Side-chain replacements in a minibinder for a DUF4253 protein

The target was a DUF4253 domain-containing protein from Xanthomonadaceae.

Target sequence: MEVSKSRAALLREIFAQGFRTPDWRHKEPPPVVSAEMFFADNDDNECIAVNLDDHPGVDFFRSKLADIAAKPEVAAVLVNIYDLDPVIYGGWPYAENVHILTSAPEEIVQDWAAELHSDGAAEGWPYGEPRQHPQAVDGQRWWWLSWD

Starting binder: MSKELREFLDRVALILYQIYVQLAYELYLYDKKEADGTITEEEQKEYQELEEIEDEFIEVAEAYFKEVKKLKEENN

Predicted structure:
């Protein structure tokens, strides 16, 4: 199997944020990466939101999150890395949450969350602020989307 | 498979993972220098050599991981 350059770049970024041992999840703030980096050449249909009934697959999430990231009112879309166990066996990182930095009103953000089949959007970092992320400016707010 | 063999295979997997983490971190530092335009000609050569090492390492490690998974499924 040929090594994916996109997967290698993704893992380099994750490890640089301090997640360098198999037992990292309980010891450090979660790594975050751009949606573009997370989904580049990613063919794991279970890399995100694995518990959804009738899971729409990785291409759905890649496309929808790219459309959101391209909106002029959206400054960033970050994927929160939850689980690296698949990486030990050559798989892709797993994500359970997404963060959106936007000046959009809450009603619009909740529409985006609904389109993504998320449980809804919460403002801020209810389950812990990542070690690094862009700062909110000019009426922007961070939103937390989860798939539980 | 024996308990001793399973434990050995798991220890090797962890060592390979730790080696990969170190390779990835060194390449990350070069990734940043390249993006910032501060990478020197000598560093560019080292970067390319390290990328080749990473590619070979990943191929071997993933082949190992695939075989261990297969053995675990066939034996329990």
């Amino acid at each position: 199997m040929e090594v994916s350059k996109s997967r290698a770049a993704l893992l380099r970024e994750i490890f640089a944020q301090g997640f360098r041992t198999p037992d990292w999840r309980h010891k450090e703030p979660p790594p975050v990466v751009s949606a573009e980096m997370f989904f580049a050449d990613n063919d794991d249909n279970e890399c995100i939101a694995v518990n959804l009934d009738d899971h729409p697959g990785v291409d759905f999430f890649r496309s929808k999150l790219a459309d959101i990231a391209a909106k002029p009112e959206v400054a960033a879309v970050l994927v929160n890395i939850y689980d690296l166990d698949p990486v030990i066996y050559g798989g892709w990182p797993y994500a359970e949450n997404v963060h959106i930095l936007t000046s959009a009103p809450e009603e619009i953000v909740q529409d985006w969350a609904a389109e993504l089949h998320s449980d809804g959007a919460a403002e801020g970092w209810p389950y812990g602020e990542p070690r690094q992320h862009p700062q909110a400016v000019d009426g922007q707010r961070w939103w937390w989307l989860s798939w539980d | 498979m024996s308990k001793e063999l399973r434990e050995f295979l798991d220890r090797v997997a962890l060592i390979l993972y730790q080696i990969y983490v170190q390779l990835a971190y060194e390449l990350y530092l070069y990734d940043k220098k390249e993006a910032d335009g501060t990478i020197t000609e000598e560093e560019q050569k080292e970067y390319q050599e390290l990328e080749e090492i990473e590619d070979e390492f990943i191929e071997v490690a993933e082949a190992y991981f695939k075989e261990v998974k297969k053995l675990k499924e066939e034996n329990n």

All structures and binding outcomes here were computed, not measured.

The first design put aspartate in place of binder Gln18 and phenylalanine in place of Tyr20 and Tyr25. Its parent, meaning the best design so far, was the starting binder, which could not be placed reliably on the target. The predicted consequence for complex formation was a loss. The variant had no reliable placement either.

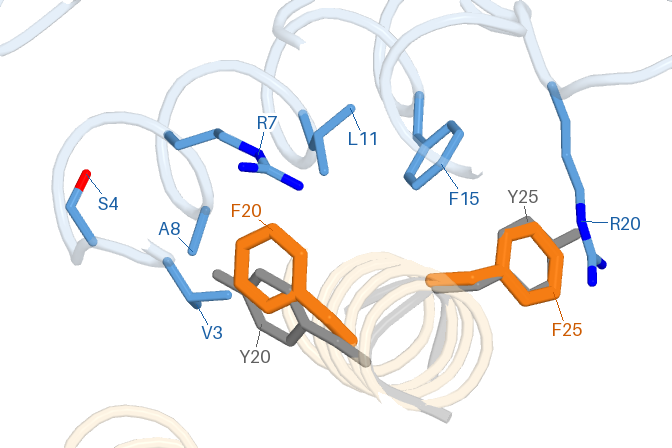
Phenylalanine at binder positions 20 and 25 near target Arg7, Leu11 and Phe15, with old side chains gray, new ones orange and target residues blue. Each close-up shows one of several predicted models, with close polar atoms joined by dashes; the text follows the consensus of the predictions, so the two can differ.

The next design had leucine in place of Val21, whose contacts were unknown. Incorporating it reduced predicted affinity, and the binding mode stayed unresolved.

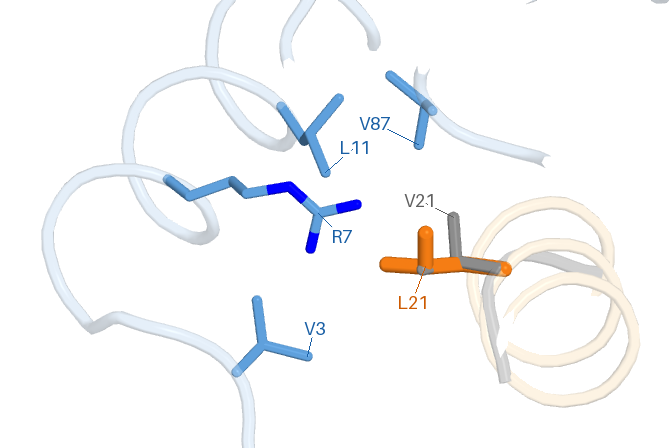
Leucine in place of Val21, with target Val3, Arg7, Leu11 and Val87.

Glutamine in place of Leu14, tryptophan in place of Tyr17 and phenylalanine in place of Val21 came together, all in the first helix. Set against the parent, this design was computed to be inferior. The larger rings brought no definite docking.

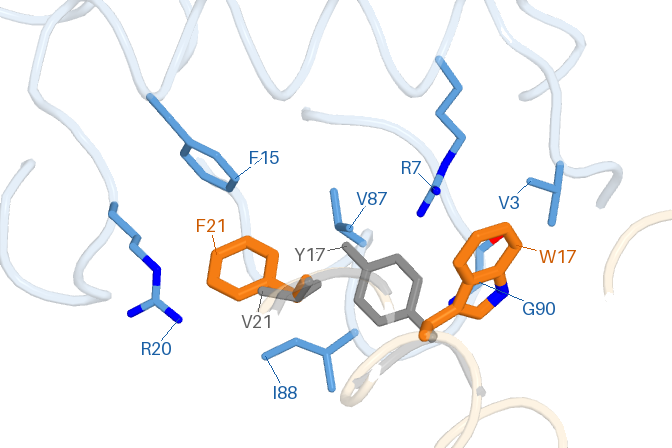
Tryptophan at binder position 17 and phenylalanine at 21, near target Phe15, Val87 and Ile88.

Another design put methionine in place of Lys32 and lysine in place of Glu59, neither of which had known partners. The modelled result was a loss, with no trustworthy contacts to explain it.

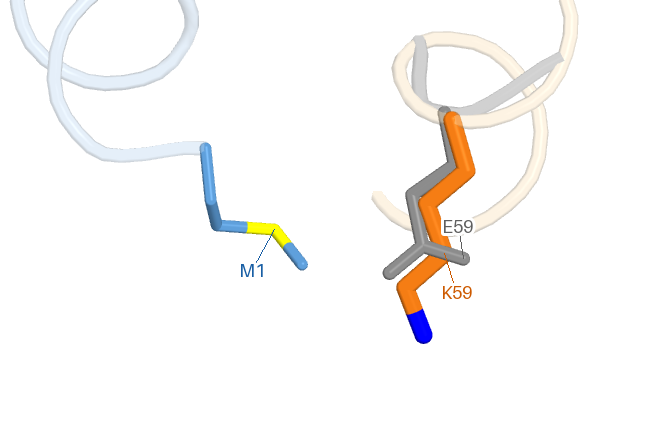
Lysine in place of Glu59, beside target Met1.

Methionine in place of Tyr28 exchanged a ring of uncertain position for a flexible chain. Incorporating it lowered expected affinity, and the starting binder remained the parent.

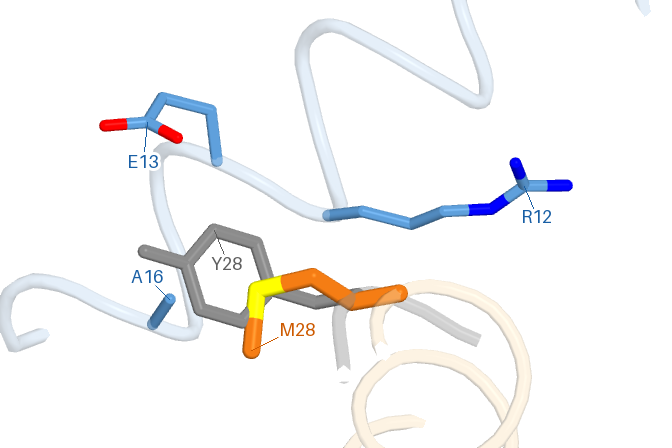
Methionine in place of Tyr28, with target Arg12, Glu13 and Ala16.

Next came histidine in place of Leu14, glutamate in place of Tyr20 and aspartate in place of Glu62, again without known contacts. Against the parent, predicted binding was far superior, and all three were carried forward. A definite complex emerged. His14 hydrogen-bonded to the backbone of target Ile88 and lay against Ile88 and Tyr89. Glu20 formed a salt bridge with target Arg7 and touched Val3 and Leu11, while Asp62 met target Met1. Polar pairings need particular geometry and may have fixed the orientation, but no single replacement could be credited.

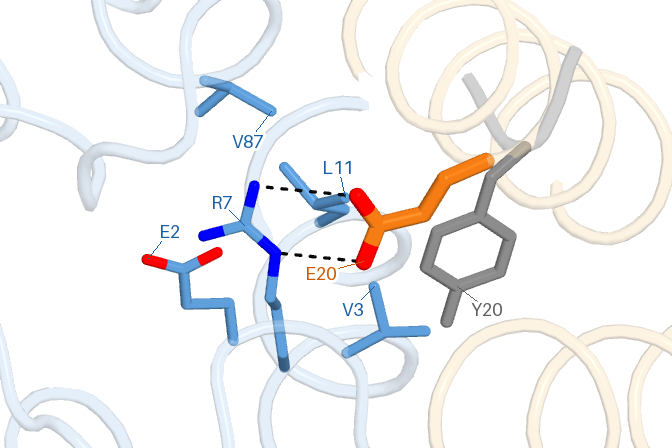
Glutamate in place of Tyr20, with target Val3, Arg7 and Leu11.

Leucine then went in place of both Val21, which touched target Phe15 and Val87, and Tyr28, which rested on target Phe15 and Ala16. The computed consequence was a loss. Both leucines kept those partners, Leu21 added target Leu11, and binder Tyr25 reached target Arg20, so the contacts did not explain the decline.

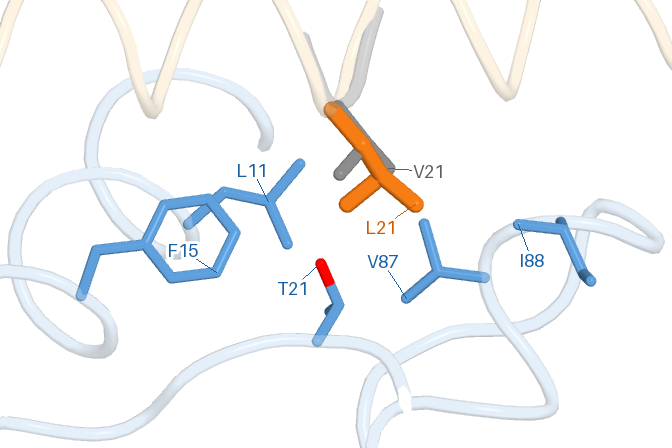
Leucine in place of Val21, among target Leu11, Phe15 and Val87.

The following design had lysine in place of Arg11, leucine in place of His14 and histidine in place of Phe57. Arg11 had no stable partner, His14 held target Ile88 and Tyr89, and Phe57 grazed target Val3. Incorporating these reduced predicted affinity. None of the new residues made lasting contact, and the binder shifted. Leucine's side chain cannot hydrogen-bond to the target backbone, a plausible but unisolated cause.

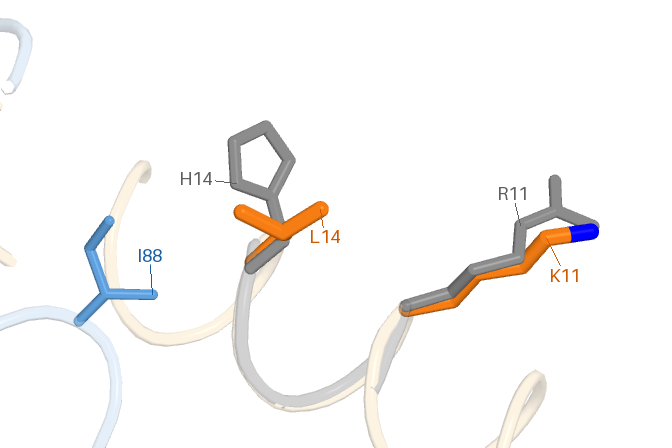
Leucine at binder position 14 and lysine at 11, with target Ile88.

Serine was tried in place of Tyr17, which hydrogen-bonded to target Glu2 and contacted Val3, Ile88, Tyr89 and Gly90. Compared with the parent, modelled binding was far inferior, and the complex lost its definition. Serine retained a hydroxyl but was presumably too short to reach these partners or cover the surface beneath the ring.

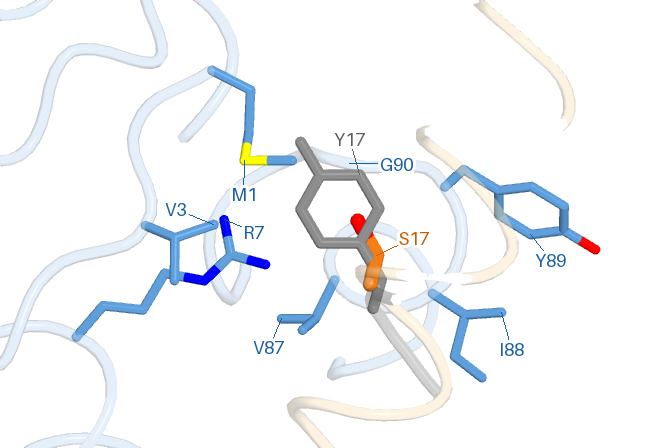
Serine in place of Tyr17, near target Val3, Ile88, Tyr89 and Gly90.

Methionine in place of Tyr28 was revisited, now with the tyrosine lying on target Phe15 and Ala16. The predicted consequence was a gain, and this design became the parent. Met28 kept both partners, and binder Lys32 now touched target Ala16 and hydrogen-bonded to its backbone. The slimmer chain may have let the helices settle closer, a benefit perhaps unavailable before the binder had a defined site.

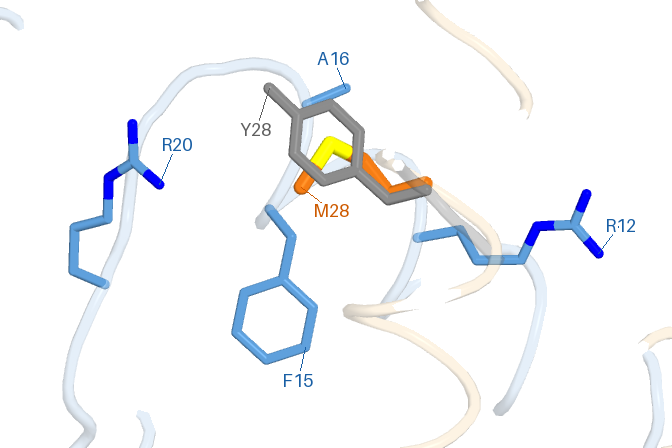
Methionine in place of Tyr28, with target Arg12, Phe15 and Ala16.

A further design put phenylalanine in place of Leu27, serine in place of Asp31 and asparagine in place of Ile58. Leu27 had leaned on target Arg12, Asp31 had formed a salt bridge with it, and Ile58 had covered target Ser4 and Lys5. Incorporating them sharply reduced expected affinity and left the placement uncertain. A missing charge, added bulk or lost nonpolar packing could each have contributed.

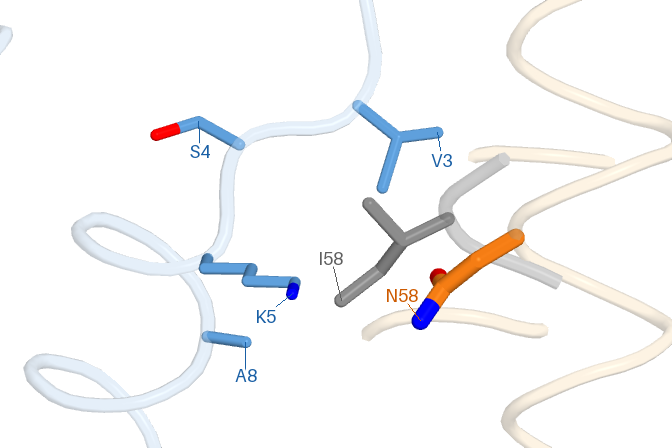
Asparagine in place of Ile58, near target Ser4, Lys5 and Ala8.

Methionine in place of His14, the partner of target Ile88 and Tyr89, was paired with tyrosine in place of Ala61, which touched target Val3. Beside the parent, this design was computed to bind far worse. Met14 kept Ile88 but not the hydrogen bond. Tyr61 hydrogen-bonded to target Arg7 and the Val87 backbone, yet the binder moved and its Glu20 stopped packing against Arg7. The large ring may have forced a poorer fit despite its new bonds.

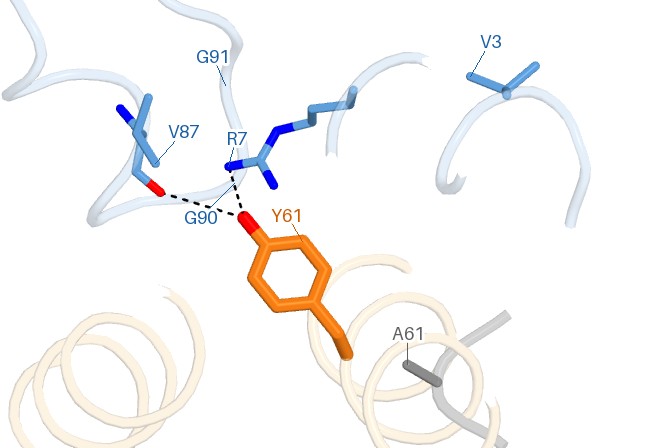
Tyrosine in place of Ala61, with target Arg7, Val87 and Gly90.

Phenylalanine in place of Tyr17 came with lysine in place of Ala24. In this parent, Tyr17 hydrogen-bonded to the backbone of target Met1 and lay along Ile88 to Gly90, while Ala24 faced target Leu11 and Phe15. The modelled consequence was a large loss, with no dependable complex. Crowding a charge onto a hydrophobic patch was a likely cause, though the missing hydroxyl could also have mattered.

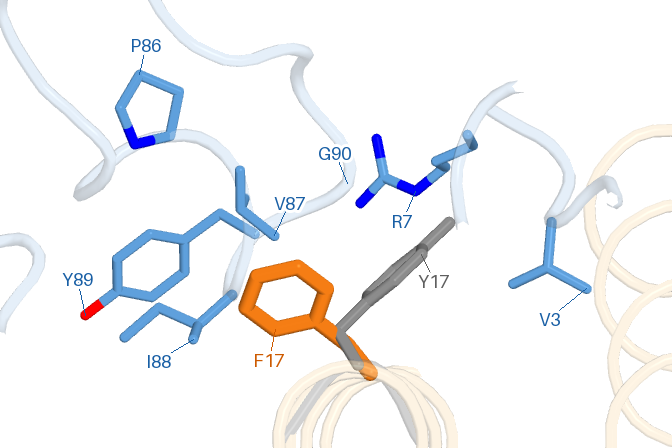
Phenylalanine in place of Tyr17, near target Val87, Ile88, Tyr89 and Gly90.

Glutamate then went in place of Asp55, which had a salt bridge with target Lys5, and lysine in place of Ile58, which sat on target Ser4 and Lys5. Incorporating them greatly reduced predicted affinity. Glu55 found no stable partner, Lys58 only brushed Lys5, and binder Glu51 lost its salt bridge with target Arg12. Repulsion between the lysines, or the longer acid's geometry, may have unsettled the second helix.

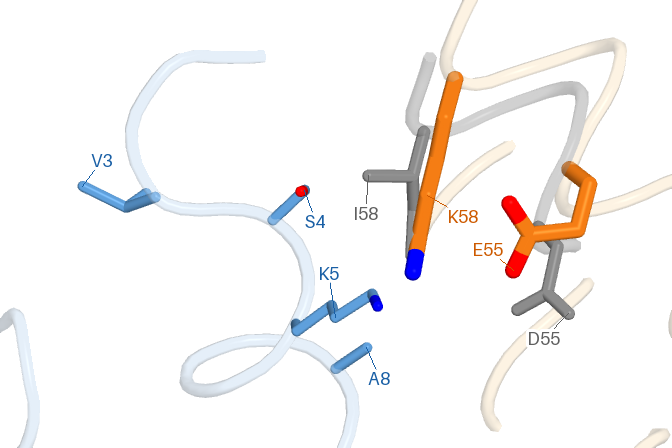
Glutamate at binder position 55 and lysine at 58, with target Ser4 and Lys5.

Leucine in place of Val21, whose partner here was target Phe15, was tried on the Met28 parent. Its predicted binding was superior, and it was kept. Leu21 reached target Leu11 and Val87 as well, probably filling the hydrophobic patch more fully. Its earlier losses had come in an undocked binder or alongside Leu28, suggesting that the benefit depended on context.

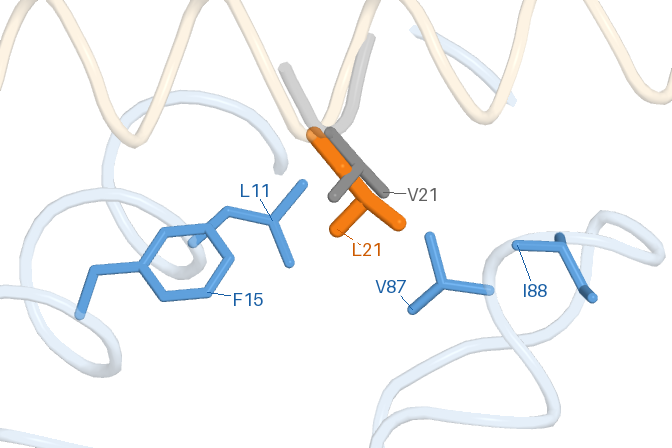
Leucine in place of Val21, with target Leu11, Phe15, Val87 and Ile88.

Alanine was put in place of Lys66, which only skimmed target Met1. The computed consequence was no real difference, and the parent stood. Ala66 made no lasting contact, so that marginal touch had apparently mattered little.

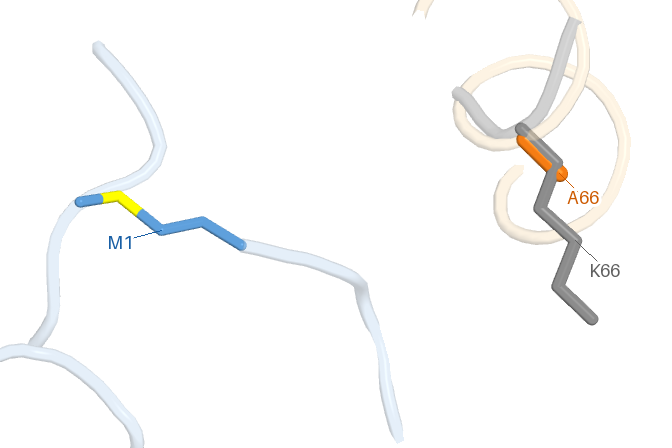
Alanine in place of Lys66, near target Met1.

Glutamine in place of Glu54 was combined with histidine in place of Phe65. Glu54 had formed a salt bridge with target Arg12, and Phe65 had grazed target Glu2 and Val3. Incorporating both boosted predicted affinity, giving a new parent. Gln54 held Arg12 by a hydrogen bond, and His65 settled on target Tyr89 and Gly90. The binder shifted: its Asp10 hydrogen-bonded to Tyr89, Tyr17 traded Tyr89 and Gly90 for target Leu84, and Leu21 reached target Pro22. With binder Asp31 and Glu51 also serving Arg12, the charge at 54 was perhaps dispensable, though neither replacement was tested alone.

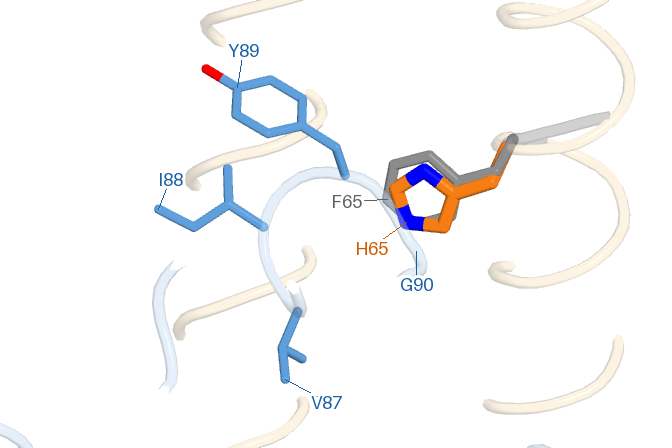
Histidine in place of Phe65, with target Ile88, Tyr89 and Gly90.

Lysine was put in place of Arg6, which had no stable target partner. Set against the parent, modelled binding was indistinguishable, and the replacement was not kept. Lys6 likewise stayed clear of the target.

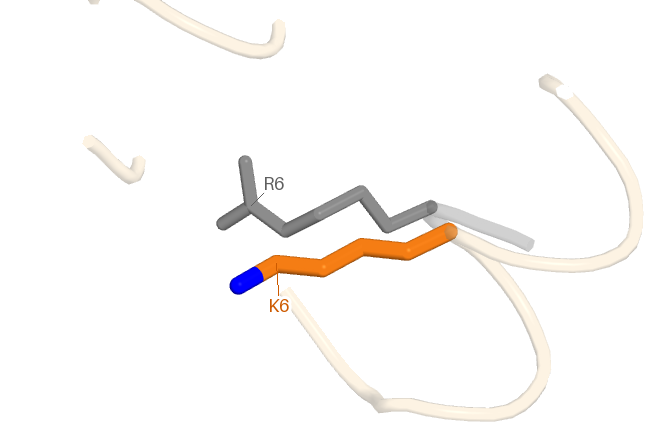
Lysine in place of Arg6, with no target residue close enough to draw.

The best design carried His14, Glu20, Leu21, Met28, Gln54, Asp62 and His65. It was predicted to bind far better than the starting binder, through a confidently modelled interface.

Final binder: MSKELREFLDRVAHILYQIELQLAYELMLYDKKEADGTITEEEQKEYQELEEIQDEFIEVADAYHKEVKKLKEENN

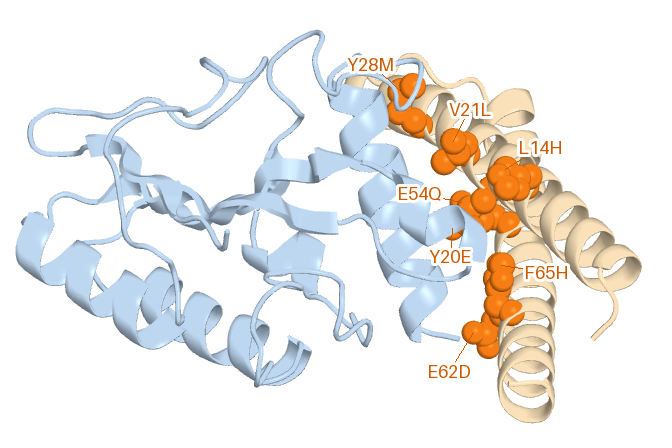
The final complex, with the target pale blue, the binder pale orange and side chains that differ from the start as orange spheres.

Overall, the predictions favored nonpolar side chains over the target's Leu11, Phe15 and Ala16: leucine at binder position 21, a small alanine at 24 and flexible methionine at 28. Along target Leu84 to Gly90, they favored rings with polar groups, namely binder His14, Tyr17 and His65, with Asp10 bonding to target Tyr89. The target's positive charges were met by acids, with binder Glu20 at Arg7, Asp55 at Lys5, and Asp31 and Glu51 at Arg12, supported by neutral Gln54. Binder Leu27 and Ile58 supplied packing beside those charges.

The clearest thing to avoid was a small residue at binder position 17. Designs with leucine or methionine at 14, lysine at 24, serine at 31, a polar residue at 58 or a bulky ring at 27 or 61 were also disfavored, although each of those replacements came with others.